Engineer: The site includes the target's only tryptophan, right beside its N-terminus. The target is glutamate decarboxylase from Desulfitobacterium, possibly just one domain, and the binder is an antibody Fv.

Target: MWTVIYIAPNKAIAEKYKKALSEEGMLVQLRPIGSAHLGDHASVEILVPESEAEEAHEIITSYMGS

Starting design: VH: EVQLVQSGAEVKKPGESLKISCKGSGYTSDIYFIGWVRQMPGKGLEWMGIISPLKSRTRYSPSFQGQVTISADKSITTAYLQWSSLKASDTAMYYCARADDNGYFQYWGQGTLVTVSS VL: DIVMTQTPLSSPVTLGQPASISCRSSQSLSDGGDLTLLSWLQQRPGQPPRLLIYDVSNRASGVPDRFSGSGAGTDFTLKISRVEAEDVGVYYCMQSYSGLYTFGGGTKVEIK

Predicted structure:
């Protein structure tokens, strides 16, 4: 099962967090949410395999503190 | 262009060790996954496992956990599949495949035929 | 463990006629919050597999538009609108569940 571990405020932030997770060897998917009118300003769900969600959350939290 | 070139065919006896390789070229990023797939003679495809070479993070399919070792040397863009003691039932074609960070495997090696017989 | 079941096992088709291949998962792949990473591969005789379709319906680069994918939930379909001689081979569906990949059993397409 893929699970949402974070909801980024826009595409640019989502891509940065995806890169950080991918650099740790994680499988990462992005899923924009909300109206198509928002384009790159739409919130974006970040998904990882459920078995890796706890580690992924730790990575995201650490990256946000930098 | 991304290419995957696998090591040549192997003829082995039961109990022998073996390490086969998958060498990549044309990579534009260090963030990717290499998967290994078995195809027994006349049979379908089976995922064995995947590795992220940058951190050597490996995931095995349950039926292959403990049966093989997947590894990588990122300095030469090469992934490996290894048996410590081959069995006749390991006779198969083995493919490597590469996915970018999107998780779909677009690039495939040519295959390595492994024959294990007494 | 997810099981991917393909039907038919073999599909003999006259040149220029359509072919339809079904793939069914033992669990829903798109239950509201779940991500559907369903792909279709083609393996021509004596060749490695080739990616045809990703994310249910997106054609991979260089894949002719006679190939189309559809589906949701547990049921997915690959269609070839007009089968050509080069389409002979075995077709596999493939999915990712929790980062582990699983193939269907394969469907052989052959010309009659």
């Amino acid at each position: 099962m893929w699970t949402v571990i974070y909801i980024a405020p826009n595409k640019a932030i989502a891509e940065k967090y995806k890169k950080a997770l991918s650099e740790e060897g994680m499988l990462v998917q992005l899923r924009p949410i909300g109206s198509a009118h928002l384009g790159d300003h739409a919130s974006v769900e970040i998904l990882v395999p459920e078995s890796e969600a706890e580690e992924a959350h730790e990575i995201i939290t650490s990256y946000m503190g930098s | 262009e991304v290419q995957l070139v696998q090591s040549g065919a192997e003829v082995k006896k039961p109990g022998e060790s073996l390490k086969i390789s998958c060498k990549g070229s044309g990579y534009t990023s260090d963030i990717y996954f290499i998967g290994w797939v078995r195809q027994m003679p006349g049979k379908g495809l089976e995922w064995m496992g995947i590795i992220s070479p940058l951190k050597s993070r490996t995931r095995y399919s349950p039926s292959f956990q403990g049966q093989v070792t997947i590894s990588a040397d990122k300095s030469i863009t090469t992934a490996y599949l290894q048996w410590s003691s081959l069995k006749a039932s390991d006779t198969a074609m083995y493919y490597c495949a590469r996915a970018d960070d999107n998780g779909y495997f677009q690039y495939w090696g040519q295959g390595t035929l492994v024959t294990v017989s007494s | 463990d997810i099981v991917m079941t393909q039907t038919p096992l073999s599909s003999p088709v006259t040149l220029g006629q359509p072919a339809s291949i079904s793939c069914r998962s033992s669990q829903s792949l798109s239950d509201g919050g779940d991500l559907t990473l369903l792909s279709w591969l083609q393996q021509r005789p004596g060749q490695p597999p080739r990616l045809l379709i990703y994310d249910v319906s997106n054609r991979a680069s260089g894949v002719p538009d006679r190939f189309s994918g559809s589906g949701a939930g547990t049921d997915f379909t690959l269609k070839i609108s007009r089968v050509e001689a080069e389409d002979v081979g075995v077709y596999y569906c493939m999915q990712s569940y929790s980062g582990l990949y699983t193939f269907g059993g394969g469907t052989k397409v052959e010309i009659k």

Analyst: Every structure and binding outcome here is predicted by computation, not measured. Numbering is sequential along each chain. Antibody residues are marked heavy or light, and the rest are the target's.

Engineer: What happens with leucine in place of heavy Lys55 and isoleucine in place of light Leu37?

Analyst: The lysine rests against Glu24, and light Leu37 against Trp2 and Gln29. This mutant ranks far lower than the start, which remains the incumbent. No reliable pose emerges, so contacts cannot explain the drop.

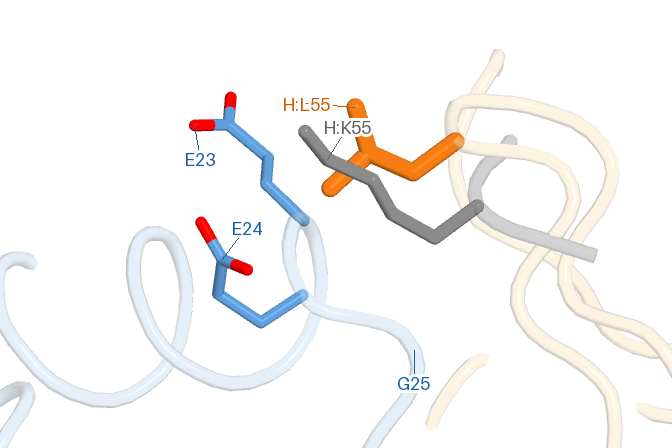
Leucine in place of heavy Lys55 near Glu23, Glu24 and Gly25, with the old side chain gray, the new one orange and target residues blue. Each close-up shows one of several predicted models, with close polar atoms joined by dashes; the text goes by what most predictions agree on, which may be fewer bonds.

Engineer: And proline in place of light Gly33, with histidine in place of light Ser98?

Analyst: The glycine's backbone hydrogen-bonds to Arg31, while the serine only grazes the area around Met1 and Pro49. The ranking is essentially unchanged, and the incumbent stays. Proline has no lasting contact and histidine just brushes Met1, but a new salt bridge from light Asp31 to Arg31 may compensate.

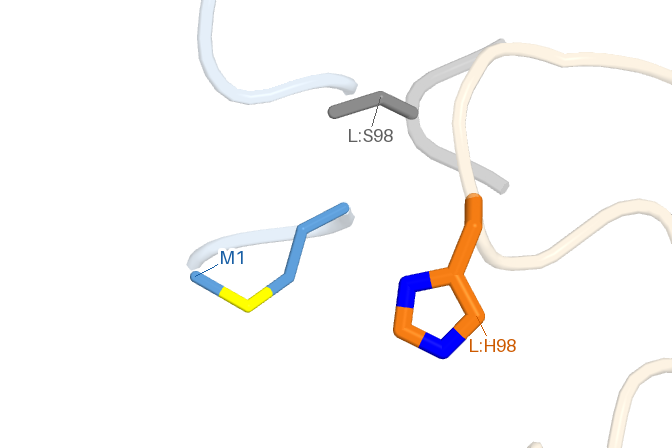
Histidine in place of light Ser98 near Met1, with the old binder laid onto the new pose.

Engineer: Suppose arginine goes in place of both heavy Ile31 and heavy Ser52, lysine in place of heavy Arg57, and tyrosine in place of light Gly33.

Analyst: The isoleucine touches Ser22 and Glu23, the serine Gly25, and the glycine Arg31. Heavy Arg57 meets Gly25, bonds to Glu24's backbone and pairs with Glu55. The mutant comes out far behind in the prediction, without a trustworthy pose to show which swap is responsible.

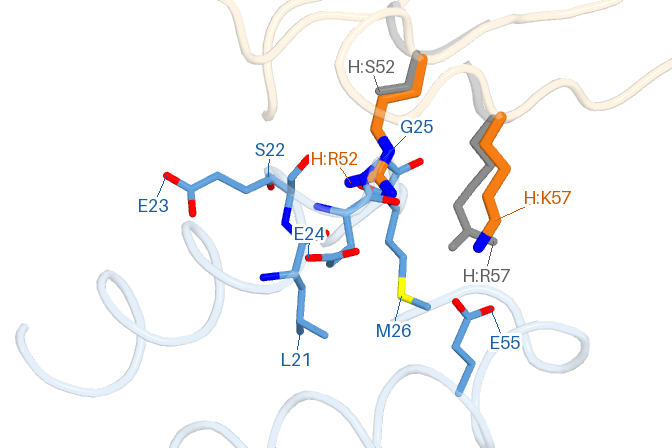
Lysine in place of heavy Arg57 and arginine in place of heavy Ser52, laid onto the earlier pose near Glu24, Gly25 and Glu55.

Engineer: What about tryptophan in place of heavy Phe33 and phenylalanine in place of light Ser96?

Analyst: Heavy Phe33 lies across Gly25, Met26 and Leu27, and the serine's backbone bonds to Trp2. The pair is expected to enhance affinity and joins the incumbent. The new tryptophan adds contact with Ser22 and a hydrogen bond to Gly25's backbone. Light Phe96 keeps the backbone bond and leans on Trp2 and Leu27. Better coverage of nonpolar surface plausibly outweighs polar links lost elsewhere.

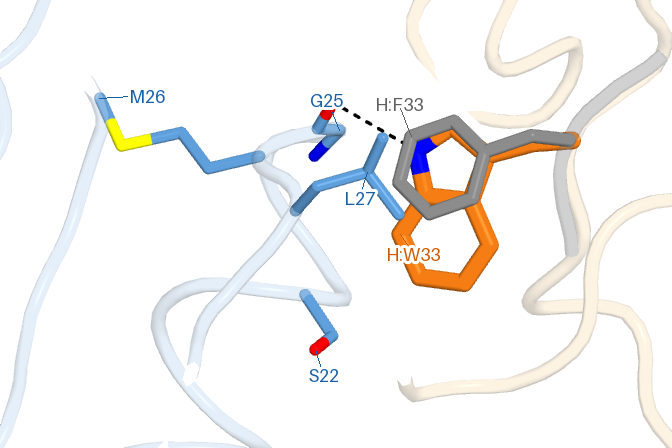
Tryptophan in place of heavy Phe33, with Ser22, Gly25, Met26 and Leu27.

Engineer: Phenylalanine in place of heavy Ser52, and valine in place of light Tyr97?

Analyst: The serine sits against Gly25, while the tyrosine touches Met1 and bonds through its backbone to Trp2. This one ranks far lower. Phenylalanine spreads over Glu23 to Gly25, but heavy Leu54 loses Glu23, and valine lacks the Trp2 bond. The ring may be displacing its neighbours.

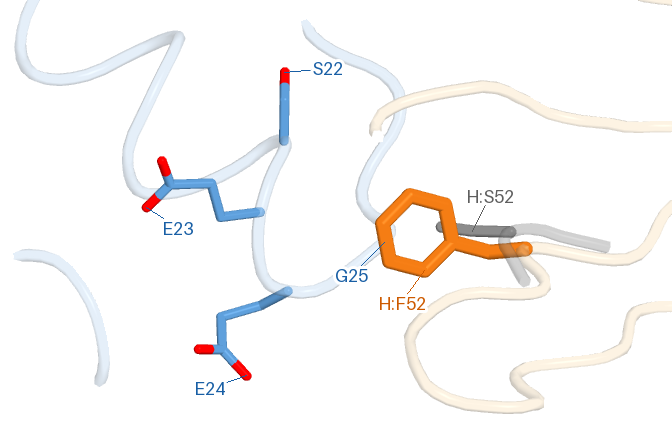
Phenylalanine in place of heavy Ser52, beside Ser22 through Gly25.

Engineer: How do leucine in place of heavy Gly103 and threonine in place of light Gly99 fare?

Analyst: The heavy glycine scarcely reaches Leu27, and the light one skims Met1, Trp2 and Pro49. The mutant comes out ahead in the prediction and becomes the incumbent. Leucine settles on Trp2 and Leu27, and threonine on Met1, Trp2 and Pro49. Together they probably fill empty space, although heavy Trp33 loses Gly25 and Met26.

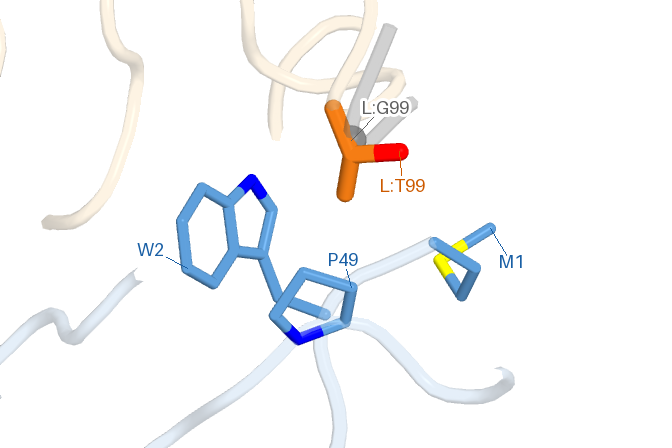
Threonine in place of light Gly99, with Met1, Trp2 and Pro49.

Engineer: Take arginine in place of heavy Ser52 and phenylalanine in place of heavy Leu103.

Analyst: The serine touches Gly25, and the leucine Trp2 and Leu27. These swaps are expected to reduce affinity sharply. Arginine bonds to Ser22's backbone and phenylalanine extends to Val28 and Gln29, yet heavy Trp33 loses Ser22 and heavy Asp101 its backbone bond to Lys18. The added bulk may disturb the surrounding fit.

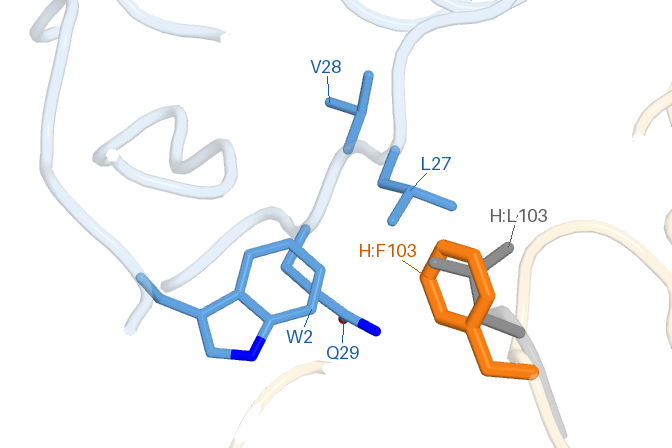
Phenylalanine in place of heavy Leu103, with Trp2, Leu27, Val28 and Gln29.

Engineer: What of methionine in place of heavy Pro53, tyrosine in place of heavy Arg59, phenylalanine in place of light Leu35, and tyrosine in place of light Phe96?

Analyst: The proline has no stable contact. The arginine bonds to Gly25's backbone, touches Leu27 and pairs with Glu52. The leucine meets Gln29, and light Phe96 holds Trp2. The mutant ranks higher, so all four swaps carry forward.

Heavy Tyr59 lies against Leu27, Pro49 and Glu52, hydrogen-bonding to Glu52 and Leu27's backbone. Light Phe35 reaches Arg31 and Pro32, and heavy Trp33 regains Gly25 and Met26. The methionine stays uninvolved, and light Tyr96 makes only glancing contact. A ring with a hydroxyl seems suited to the mixed nonpolar and acidic patch, but no swap can take sole credit.

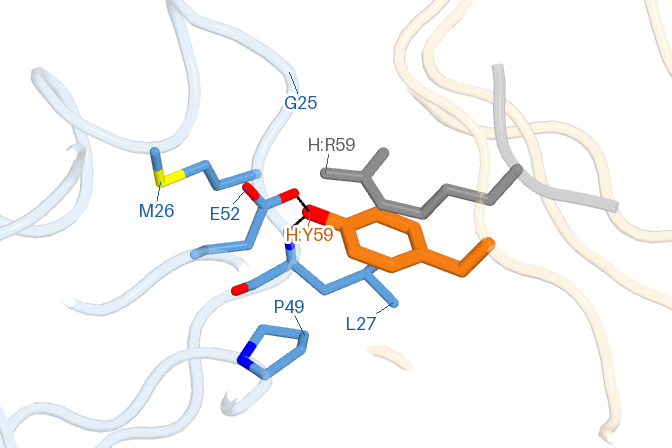
Tyrosine in place of heavy Arg59, near Leu27, Pro49 and Glu52.

Engineer: Then glutamine in place of heavy Tyr59, with histidine in place of light Leu37?

Analyst: The tyrosine spans Leu27, Pro49 and Glu52, and the leucine touches Gln29. The prediction puts this mutant behind. Histidine keeps Gln29. Glutamine retains Pro49 and bonds to Ser51 and Glu52 but gives up Leu27, suggesting that polar bonds cannot replace the ring's fit.

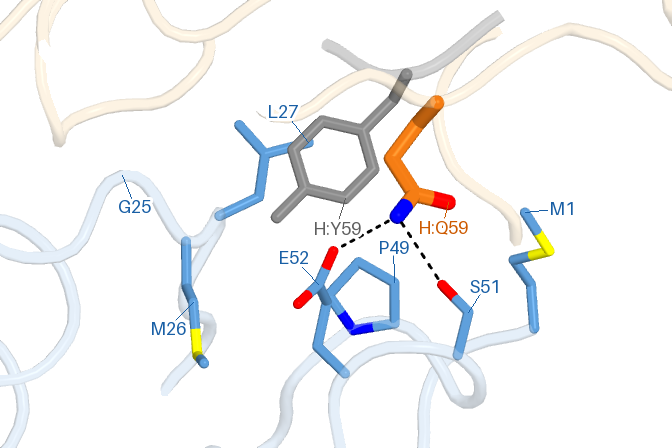
Glutamine in place of heavy Tyr59, near Leu27, Pro49, Ser51 and Glu52.

Engineer: Valine in place of heavy Leu103, and methionine in place of light Phe35?

Analyst: The leucine covers Trp2, Leu27 and Gln29, and the phenylalanine Arg31 and Pro32. The pair is expected to reduce affinity. Valine reaches only Trp2, and methionine merely skims Leu30 and Pro32, so looser packing is the likely cost.

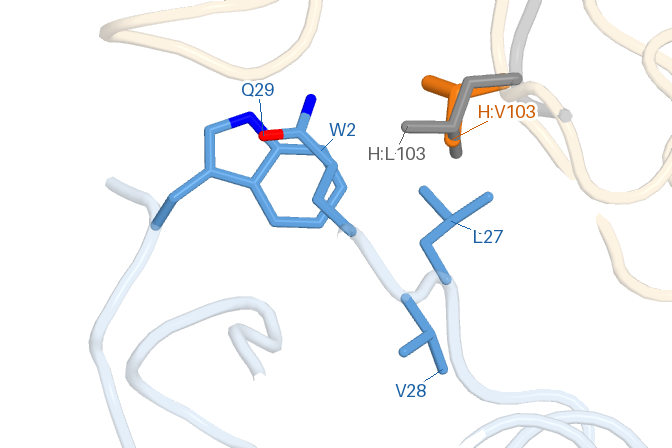
Valine in place of heavy Leu103, with Trp2 and Leu27 through Gln29.

Engineer: Consider phenylalanine in place of both heavy Trp33 and light Tyr97, arginine in place of heavy Tyr59, and leucine in place of light Phe35.

Analyst: Heavy Trp33 and heavy Tyr59 bond to the backbones of Gly25 and Leu27, respectively. Light Phe35 covers Arg31 and Pro32, and light Tyr97 now has backbone bonds to Gln29 and Arg31. The mutant ranks far lower. Both heavy-chain bonds vanish, as do these light-chain contacts with Arg31. Arginine's salt bridge to Glu52 apparently cannot make up the difference.

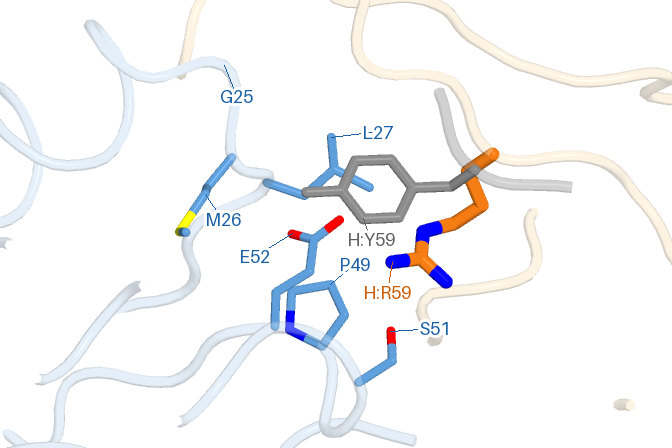
Arginine in place of heavy Tyr59, near Leu27, Pro49 and Glu52.

Engineer: How about leucine in place of heavy Trp33 and glutamate in place of heavy Asp101?

Analyst: The tryptophan covers Ser22 and Gly25 through Leu27, while the aspartate touches Lys18 and makes a backbone bond to it. This comes out far behind in the prediction. Leucine keeps only Leu27, and glutamate touches Lys18 without the bond. Either loss could contribute.

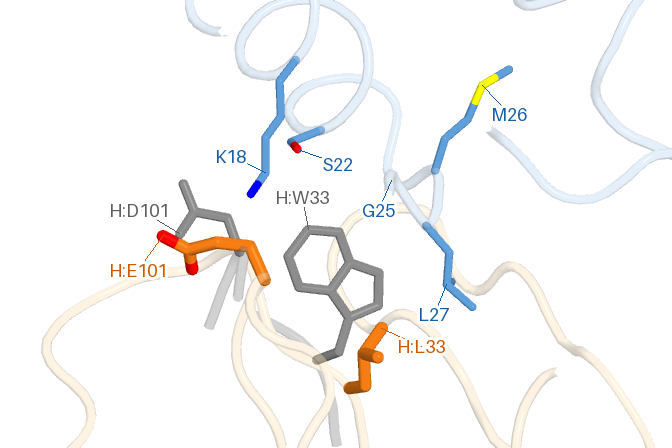
Leucine in place of heavy Trp33 and glutamate in place of heavy Asp101, with Lys18, Ser22, Gly25 and Leu27.

Engineer: And lysine in place of heavy Arg57, arginine in place of heavy Tyr59, and glycine in place of both heavy Leu103 and light Thr99?

Analyst: Heavy Arg57 bonds to Glu24's backbone, lies along Gly25 and Met26, and pairs with Glu52 and Glu55. The tyrosine and leucine share Leu27, and the threonine's backbone bonds to Trp2. Affinity is expected to be greatly reduced. Lysine keeps only Glu55, the new arginine misses Leu27, and the glycines offer almost nothing. Uncovering Leu27 and Trp2 is probably part of the cost.

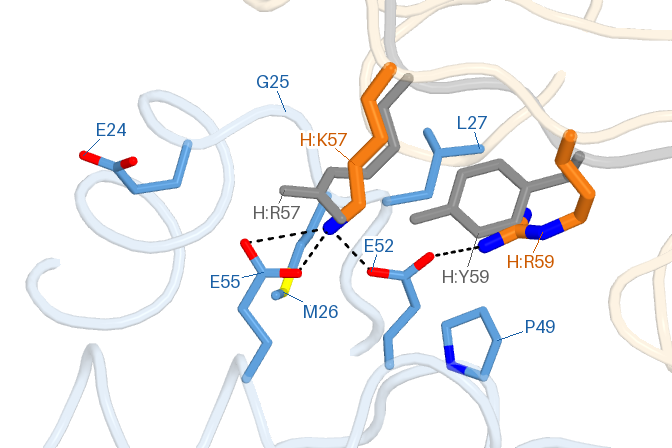
Lysine in place of heavy Arg57 and arginine in place of heavy Tyr59, near Glu24, Leu27, Glu52 and Glu55.

Engineer: What follows from valine in place of heavy Arg57 and glutamine in place of light Tyr97?

Analyst: The arginine links Glu24, Glu52 and Glu55, and the tyrosine engages Gln29 and Arg31. The result ranks far lower. Valine touches only Gly25, and glutamine keeps only the Gln29 bond. Removing a positive charge from the acidic patch likely hurts, though losing Arg31 may too.

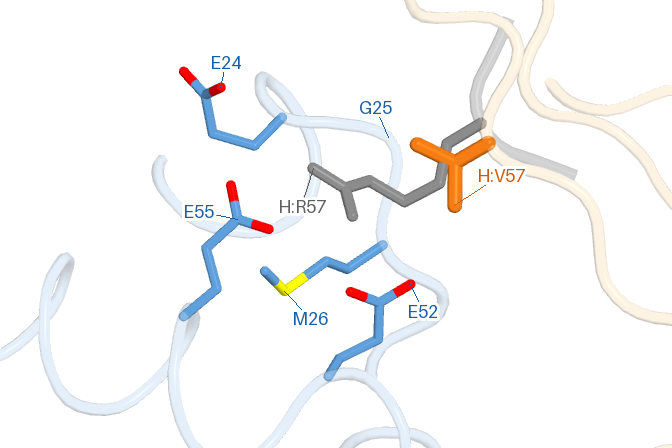
Valine in place of heavy Arg57, near Glu24, Gly25, Glu52 and Glu55.

Engineer: Tyrosine in place of heavy Ile31, with tryptophan in place of heavy Asp101?

Analyst: The isoleucine rests on Ser22, and the aspartate on Lys18. In the prediction, this mutant falls far behind. Tyrosine shifts to Glu23, while tryptophan keeps Lys18 and adds Lys19 and Ser22. These contacts don't explain the drop, though losing a negative charge near the lysines might.

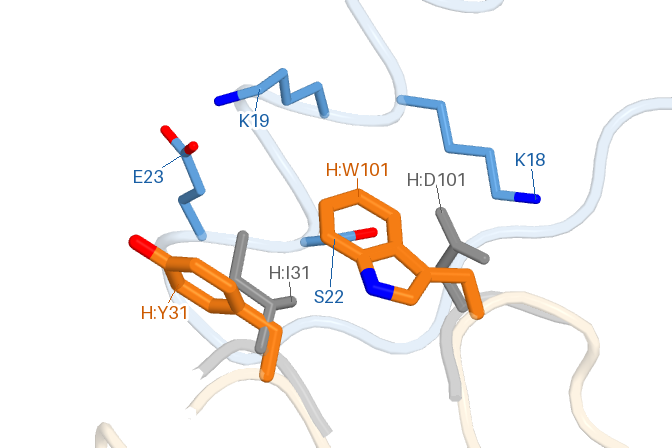
Tryptophan in place of heavy Asp101 and tyrosine in place of heavy Ile31, with Lys18, Lys19, Ser22 and Glu23.

Engineer: Which design is best overall?

Analyst: The incumbent carrying heavy Trp33, Met53, Tyr59 and Leu103, with light Phe35, Tyr96 and Thr99. It ranks far higher than the start, with a confidently predicted interface.

Final design: VH: EVQLVQSGAEVKKPGESLKISCKGSGYTSDIYWIGWVRQMPGKGLEWMGIISMLKSRTYYSPSFQGQVTISADKSITTAYLQWSSLKASDTAMYYCARADDNLYFQYWGQGTLVTVSS VL: DIVMTQTPLSSPVTLGQPASISCRSSQSLSDGGDFTLLSWLQQRPGQPPRLLIYDVSNRASGVPDRFSGSGAGTDFTLKISRVEAEDVGVYYCMQYYSTLYTFGGGTKVEIK

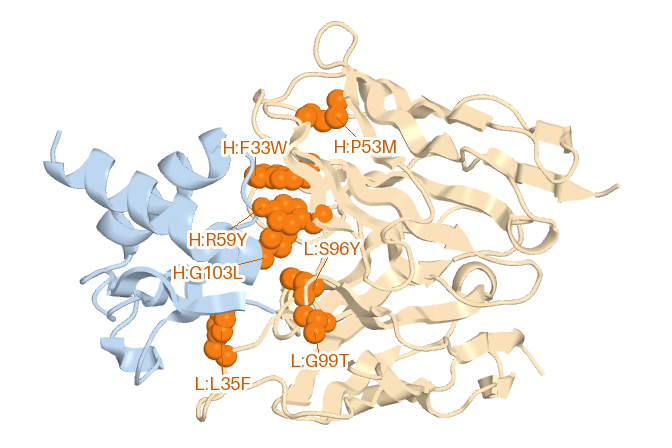
The whole final complex, with the target pale blue, the binder pale orange and side chains that differ from the start as orange spheres.

Engineer: So what does this target want from a binder?

Analyst: The predictions favor nonpolar cover over Trp2 and Leu27, supplied by heavy Leu103, heavy Ile50 and light Leu100, beside rings that can also hydrogen-bond to the target's backbone, heavy Trp33 and heavy Tyr59. They favor complementary charge, with heavy Arg57 facing Glu52 and Glu55, and heavy Asp101 near Lys18. Aromatic light Phe35 and light Tyr97 cover Arg31, while the smaller light Thr99 bonds to Trp2.

They disfavor bulk in place of heavy Ser52, against Gly25, and trimming the side chains around Leu27 or the acidic patch. Because the swaps always come in groups, each single-position preference remains an inference.